Side-chain changes in a minibinder designed against a DUF3108 domain-containing protein

The target is a DUF3108 domain-containing protein from Flavobacteriales.

Target sequence: MKNRVIISSILLLSLVGAKAQTTCSSYYPFEEGTTFQITLYDEKDKTVGVLDYLVKEASDNTATFAYEMHDEKGKMITASEYGITCTADGVSIDFKSLAAPGTMEQYKDMEVDMTGTDLILPNNLSAGQTLPDSEMLMTVRMAPINMKMNMNVFNRKVEGRESLTTPAGTFDCYVITFESEAKMGFKMSSSGKQWIAQGVGMVKQESYNKKGKLTGISLLTAFNK

Starting binder sequence: MKKKEEEVIKKLKKLVKKLLKNGGNGSFDYKEFEKSLDGSTDFAEMIVKIVAFIFYSLFWEII

Predicted starting complex, target first:
């Protein structure tokens, strides 16, 4: 009778909870609706910008990270978005998916193409580990002009672990150092140091110019799942 | 260069200036960007350089 069917419905409800445990395990957040804020500081600890992120269009293994960048006075400078994937090997940042800022959409005769490799963050980090390089070729075309820029992130190394406290909380971080180089007729070189926590992504980054001088700090100042 | 094109260049240069000043970019400042445009009088040449710098600045903010 109908009362016996109710027992079967109770069993189905118990199975729903098990599905919630199959989310992609990664260092970056893959839960749709997650928001976080990165505050940008110069070498004198003055606020120079704020990035407000939203994780949208998330699935088990892909997400879109959308952000708005504001200046020190709270005025919006630009907005963009890019894709992130989670694979068996780790988190992959798809720079090829980086959207052009809305201020550029009205220039119809311009094309931007990106080819190359994603930035990979492996799942199982350990001190002394070397991480894969990322190489990108950007081509900007407005006929008959064609401009190419090579962009590299390399010498990526896991230095170790440390605990870090920010306005967003306290995090157990892996510390990663890296170098970056871009070439467009001339060369731009930099290096950086990142603090990355599981389920959060970047908690802090220090940026250095080609002479090794600190030029900026990025800090996670809010995080809401 | 036409007046409309000069206005586009001016707006995009202003965007680059804000990105370099208010971003986490570690290696490049606005003076070096402007110097890279010296000697360019062709709109298409200036635009492709400016757009490349805009995307480089966005790339740096997300690595």
């Amino acid at each position: 009778m109908k009362n016996r069917v109710i027992i079967s419905s109770i069993l189905l409800l118990s199975l729903v909870g098990a599905k919630a445990q199959t989310t992609c395990s990664s260092y970056y957040p893959f839960e749709e609706g997650t928001t976080f804020q990165i505050t940008l500081y110069d070498e004198k600890d003055k606020t120079v910008g704020v990035l407000d992120y939203l994780v949208k269009e998330a699935s088990d293994n892909t997400a879109t990270f959308a952000y708005e960048m504001h200046d020190e006075k709270g005025k919006m400078i630009t907005a963009s978005e890019y894709g992130i994937t989670c694979t068996a090997d780790g988190v992959s940042i798809d720079f090829k998916s980086l959207a052009a800022p809305g201020t550029m959409e009205q220039y119809k005769d311009m094309e931007v193409d990106m080819t190359g490799t994603d930035l990979i963050l492996p799942n199982n980090l350990s001190a002394g580990q070397t991480l894969p390089d990322s190489e990108m070729l950007m081509t900007v075309r407005m006929a008959p002009i064609n401009m190419k820029m090579n962009m590299n992130v390399f010498n990526r190394k896991v230095e170790g672990r440390e605990s870090l406290t920010t306005p967003a909380g306290t995090f157990d971080c892996y510390v990663i150092t890296f170098e970056s180089e871009a070439k467009m007729g001339f060369k731009m070189s930099s290096s950086g140091k990142q603090w990355i926590a599981q389920g959060v992504g970047m908690v802090k980054q220090e940026s250095y110019n080609k002479k090794g001088k600190l030029t900026g700090i990025s800090l996670l100042t809010a995080f809401n799942k | 260069m036409k007046k409309k094109e000069e206005e586009v260049i001016k707006k995009l240069k202003k965007l680059v200036k804000k990105l370099l000043k208010n971003g986490g970019n570690g290696s490049f400042d606005y003076k070096e960007f402007e110097k890279s445009l010296d000697g360019s009088t062709d709109f298409a040449e200036m635009i492709v350089k400016i757009v490349a710098f805009i995307f480089y600045s966005l790339f740096w903010e997300i690595i």

Nothing here is measured in the laboratory; all structures and outcomes are computed predictions.

The first mutant is Trp60Arg, in the binder's third helix, where the tryptophan lies against target Phe178, Ser180, Ser190 and Ser207. It is predicted to lower affinity sharply. Arginine only grazes these residues, probably because a flexible, charged chain cannot replace a broad ring on this uncharged patch of strands. The starting design remains the running best.

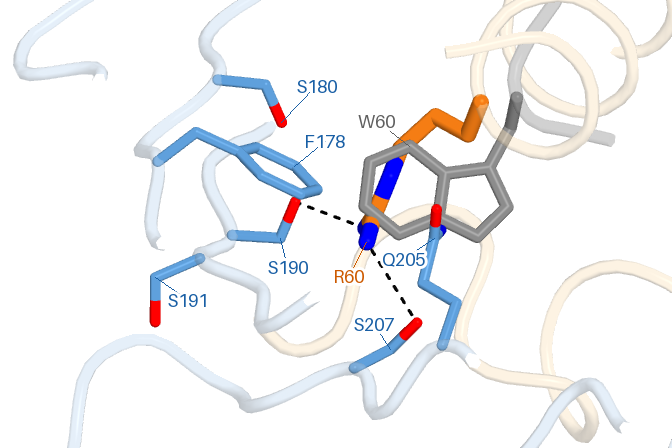
Trp60Arg near target Phe178, Ser180, Ser190 and Ser207, with the old side chain gray, the new one orange and target residues blue. Each close-up shows one of several predicted models, with close polar atoms joined by dashes; the text goes by what most predictions agree on, which may be fewer bonds.

Phe55Tyr, in the same helix, alters a ring surrounded by target Ala100, Met104, Val112, Met114 and Met138. The modelling makes it a heavy loser for binding. The mutant cannot be placed reliably on the target, so its contacts are unknown. The added hydroxyl plausibly lacks room or a partner in this nonpolar pocket.

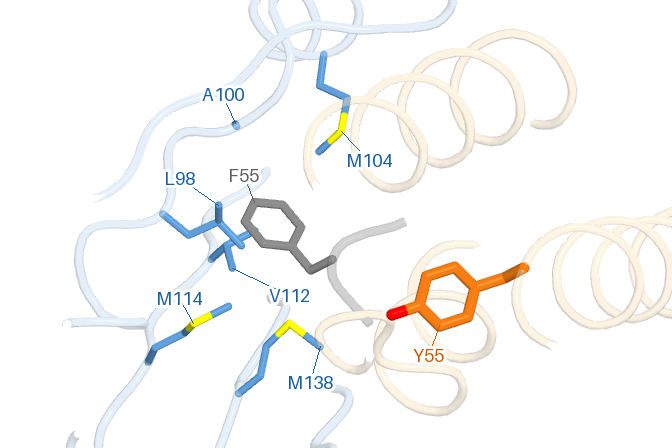
Phe55Tyr laid onto the earlier design's pose, among target Leu98, Ala100, Met104, Val112, Met114 and Met138.

Leu19Phe enlarges a first-helix residue that rests on target Ile77. Its predicted effect on binding is negative. Phenylalanine keeps Ile77 and reaches target Met69, but binder Lys18 loses Ile77 and binder Val8 loses target Tyr107. The bulkier ring may nudge the helix out of place.

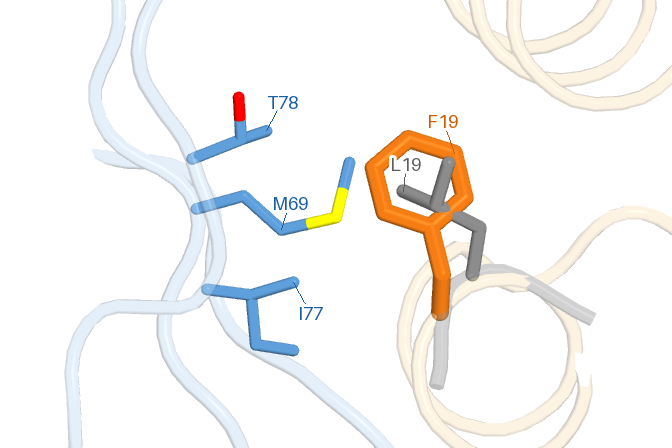
Leu19Phe beside target Met69, Ile77 and Thr78.

Asn25Tyr changes a residue in the loop after the first helix that only brushes target Thr215. Set against the running best, it is predicted to underperform. Tyrosine meets target Leu40, while binder Ser27, Tyr56 and Trp60 lose target Ser189, Met188 and Ser207, respectively. Accommodating the ring seems to disturb more useful packing.

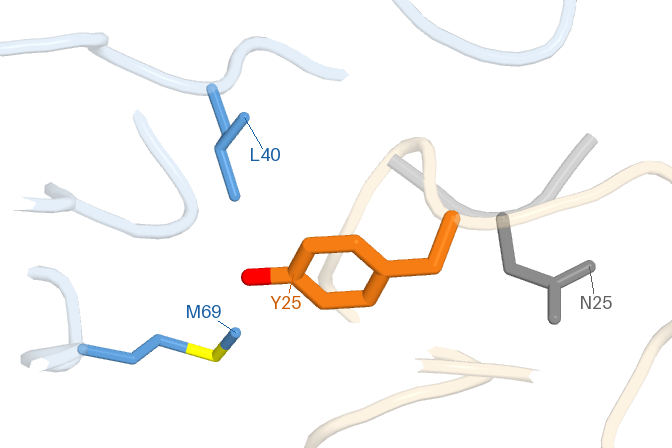
Asn25Tyr with target Leu40 and Met69.

Ile63Phe replaces the binder's last residue, which nestles among target Phe95, Leu119, Val153 and Phe178 and makes a backbone hydrogen bond to Gln194. The prediction classes this mutant as affinity-reducing. The hydrogen bond and Phe95 contact survive, but the ring trades the other partners for target Tyr82 and Ile93, suggesting that it fits the original pocket poorly.

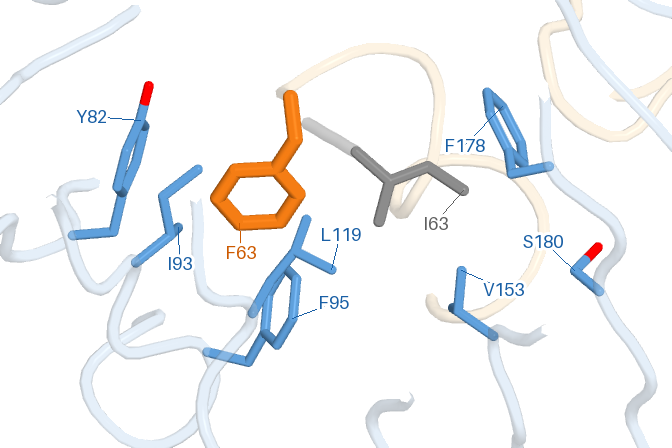
Ile63Phe among target Tyr82, Ile93, Phe95, Leu119, Val153 and Phe178.

Glu61Met, near the end of the third helix, replaces an acid in marginal contact with target Leu40, Leu51 and Tyr53. When it is introduced into the running best, predicted binding improves. Methionine settles against target Tyr67 and Met69, and its backbone hydrogen-bonds to Tyr53. A flexible, nonpolar chain probably suits this greasy surface better than a carboxylate, which is costly to strip of water. The mutant becomes the running best.

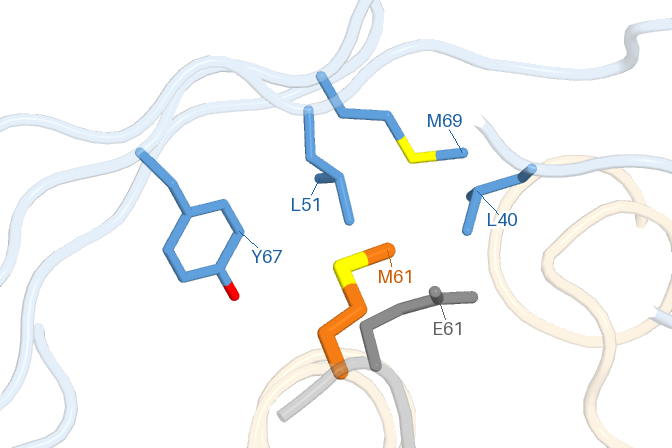
Glu61Met with target Leu40, Leu51, Tyr67 and Met69.

Val51Asp, made in this Met61 design, changes a third-helix residue that sits against target Met104, Met110 and Val140. It is predicted to lower affinity greatly. Aspartate stays by the methionines but loses Val140, and the likely cost is burying a charge with nothing to balance it.

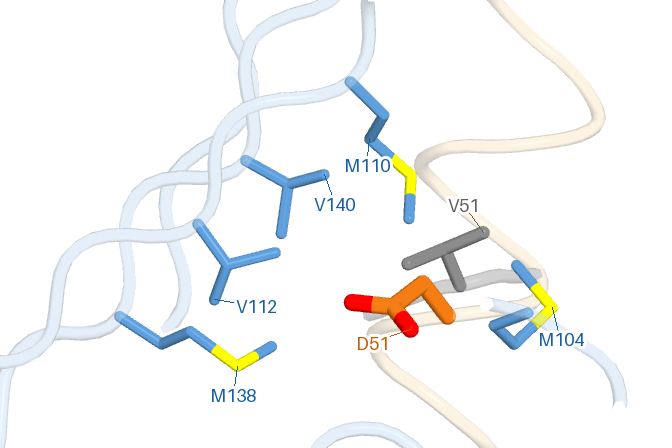
Val51Asp among target Met104, Met110, Val112, Met138 and Val140.

Glu32Lys reverses the charge of a second-helix residue leaning on target Phe186. It comes out as a predicted loser for binding. Lysine keeps that contact, and only the distant packing of binder Ile62 on target Ile93 disappears. The contacts do not explain the result.

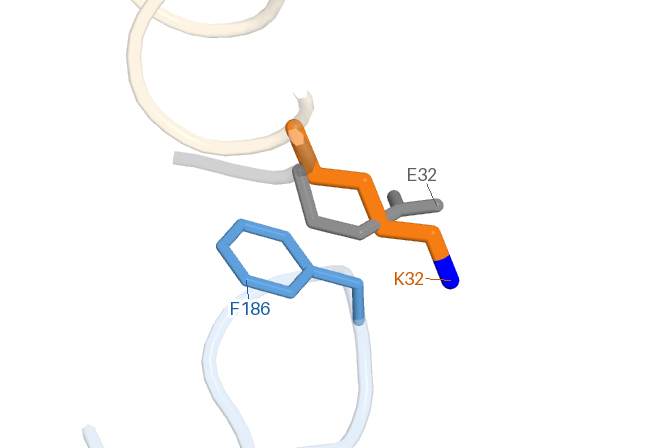
Glu32Lys beside target Phe186.

Leu15Val shortens a first-helix residue that lightly touches target Ile77 and Thr103. The computed effect on binding is negative. Valine has no persistent target contact. It may be too short to reach, and its branching close to the backbone also suits helices less well.

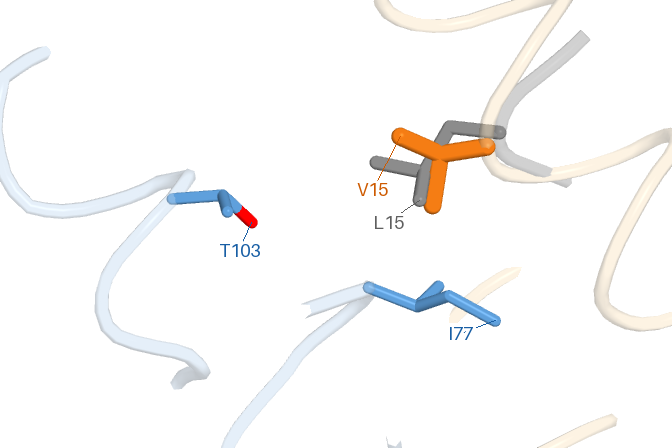
Leu15Val with target Ile77 and Thr103.

Tyr56Leu removes a third-helix ring that lies on target Met149, Met151, Ala182 and Met188. In the prediction it falls short of the running best. Leucine keeps the same partners, although binder Gly24 loses its backbone hydrogen bond to target Ser207 and binder Phe55 loses target Pro101. The smaller side chain may fill the space less completely.

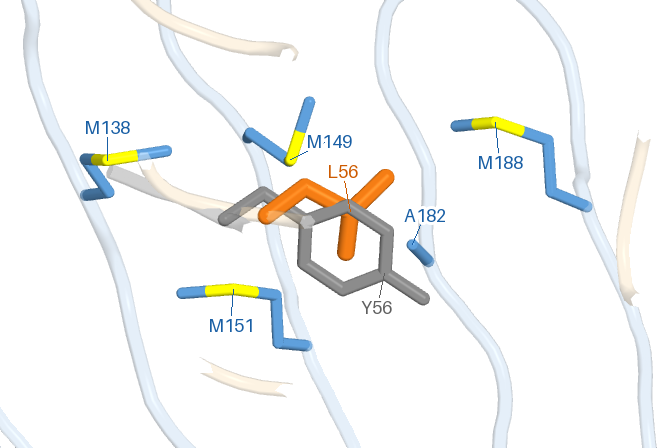
Tyr56Leu among target Met138, Met149, Met151, Ala182 and Met188.

Lys49Phe replaces a third-helix lysine that runs alongside target Met147 and Met184. This mutant is predicted to be strongly affinity-reducing. Phenylalanine keeps both and adds target Phe186, while neighbouring binder Val48 loses target Met142. These small shifts do not readily explain so large a drop, but they show that an extra nonpolar contact need not help.

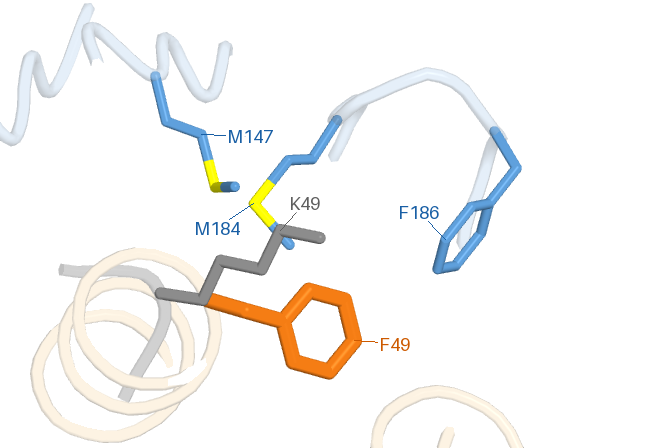
Lys49Phe with target Met147, Met184 and Phe186.

Leu12Gln makes polar a first-helix residue that, in the running best, just reaches target Tyr107. With this change, modelled binding weakens. Glutamine only skims target Thr103, Gln106 and Tyr107, and binder Val48 and Ile54 lose target Met142 and Met104, respectively. Leucine may help hold the binder's helices in position.

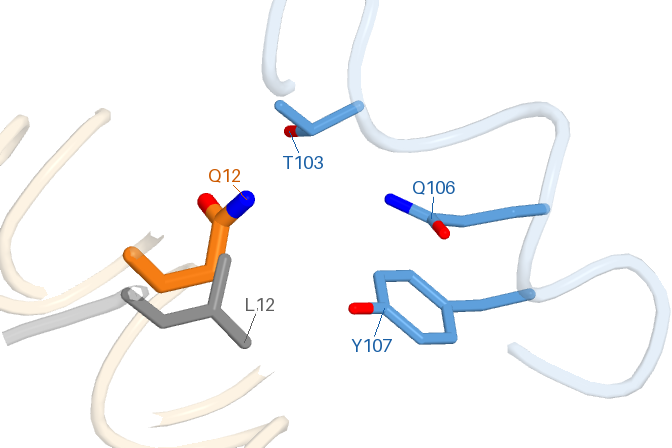
Leu12Gln near target Thr103, Gln106 and Tyr107.

Phe28Glu, in the second helix, replaces a ring that by now has only glancing contact with target Met188. It is predicted to enhance affinity. Glutamate has no lasting target contact, but the preceding loop rearranges. Binder Asn22 now meets target Leu40 and hydrogen-bonds to the backbones of Tyr41 and Ile217, while binder Gly24 and Ser27 give up contacts. The benefit is probably indirect, through the loop's new position. This mutant, which retains Met61, becomes the running best.

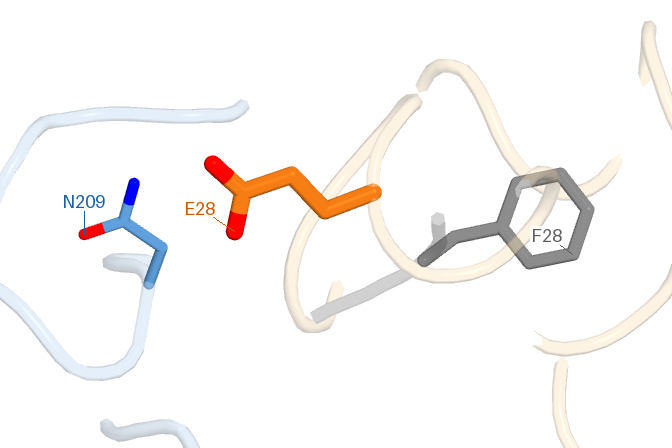
Phe28Glu near target Asn209, with the old binder laid onto the new pose.

Ile54Leu, made in the design with Glu28 and Met61, reshapes a third-helix residue resting on target Met104. The computation marks it as a loser for binding. Leucine leaves Met104 and merely grazes target Ala100, and binder Lys18 switches its salt bridge from target Asp71 to Glu72. As the two side chains are the same size, the position of the branch probably matters.

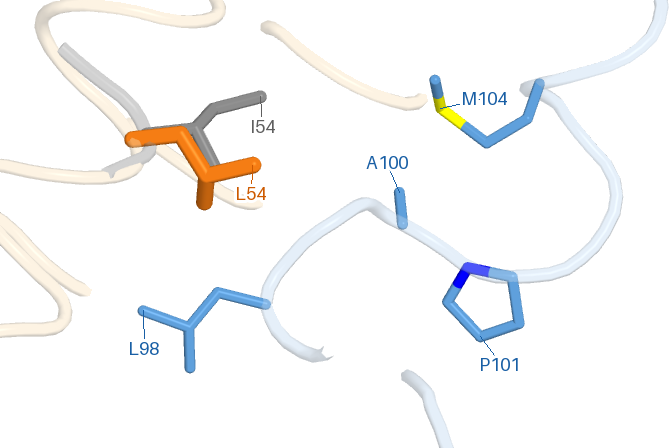
Ile54Leu with target Leu98, Ala100, Pro101 and Met104.

Glu28Leu returns to the second-helix position where glutamate makes no lasting target contact. Its predicted effect on binding is strongly negative. Leucine does not engage the target either, and the hydrogen bonds from binder Asn22 to target Tyr41 and Ile217 vanish, as does that from binder Gly23 to target Ser207. Since both phenylalanine and leucine fare worse than glutamate, a polar or acidic residue here may favor the loop's better arrangement.

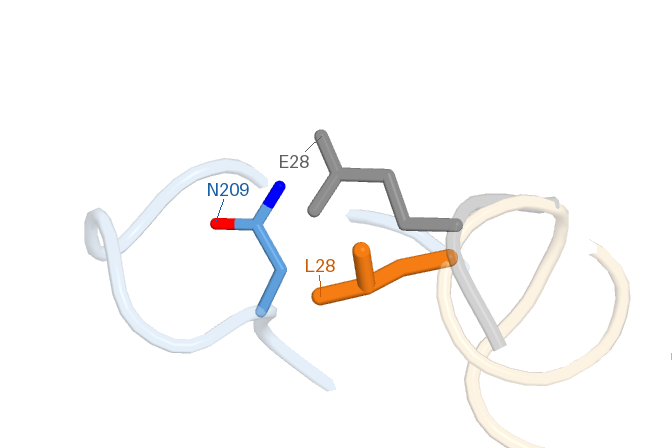
Glu28Leu near target Asn209.

The best design overall is Phe28Glu + Glu61Met, with a confidently modelled interface and far better predicted binding than the start.

Final binder sequence: MKKKEEEVIKKLKKLVKKLLKNGGNGSEDYKEFEKSLDGSTDFAEMIVKIVAFIFYSLFWMII

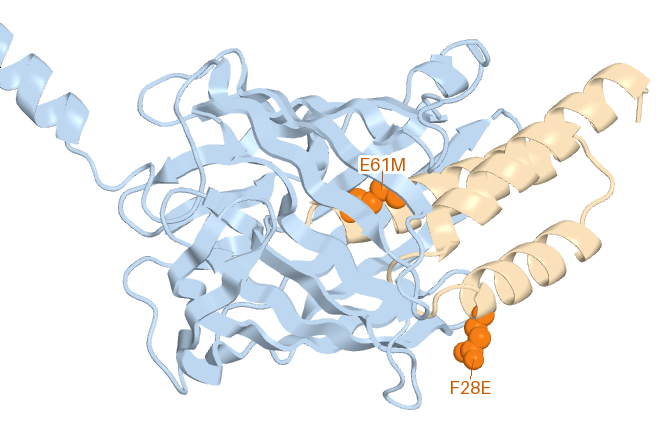
The final complex, with the target pale blue, the binder pale orange and the side chains that differ from the start as orange spheres.

For this target, the predictions favor a third helix that lays well-fitted nonpolar side chains on a methionine-rich surface. On the binder, that means Val51 and Ile54 against target Met104, Phe55 in the pocket by target Val112, Met114 and Met138, and the larger rings of Tyr56 and Trp60 over target Met149 and Phe178, respectively. Flexible Met61 suits the patch around target Leu40, Leu51 and Met69, and branched Ile63 suits the pocket by target Phe95 and Leu119. Binder Val48, Phe53, Phe59 and Ile62 also contribute packing but are untested. Outside that helix, the predictions favor leucines at binder positions 12, 15 and 19, glutamates at 28 and 32, and a loop from 22 to 25 that can hydrogen-bond to the target.

The predictions disfavor charge at binder positions 51, 60 and 61, a hydroxyl on the ring at 55, and a hydrophobic residue at 28. They also argue against aromatic rings at 19, 25, 49 and 63, each of which finds a new contact yet lowers predicted binding.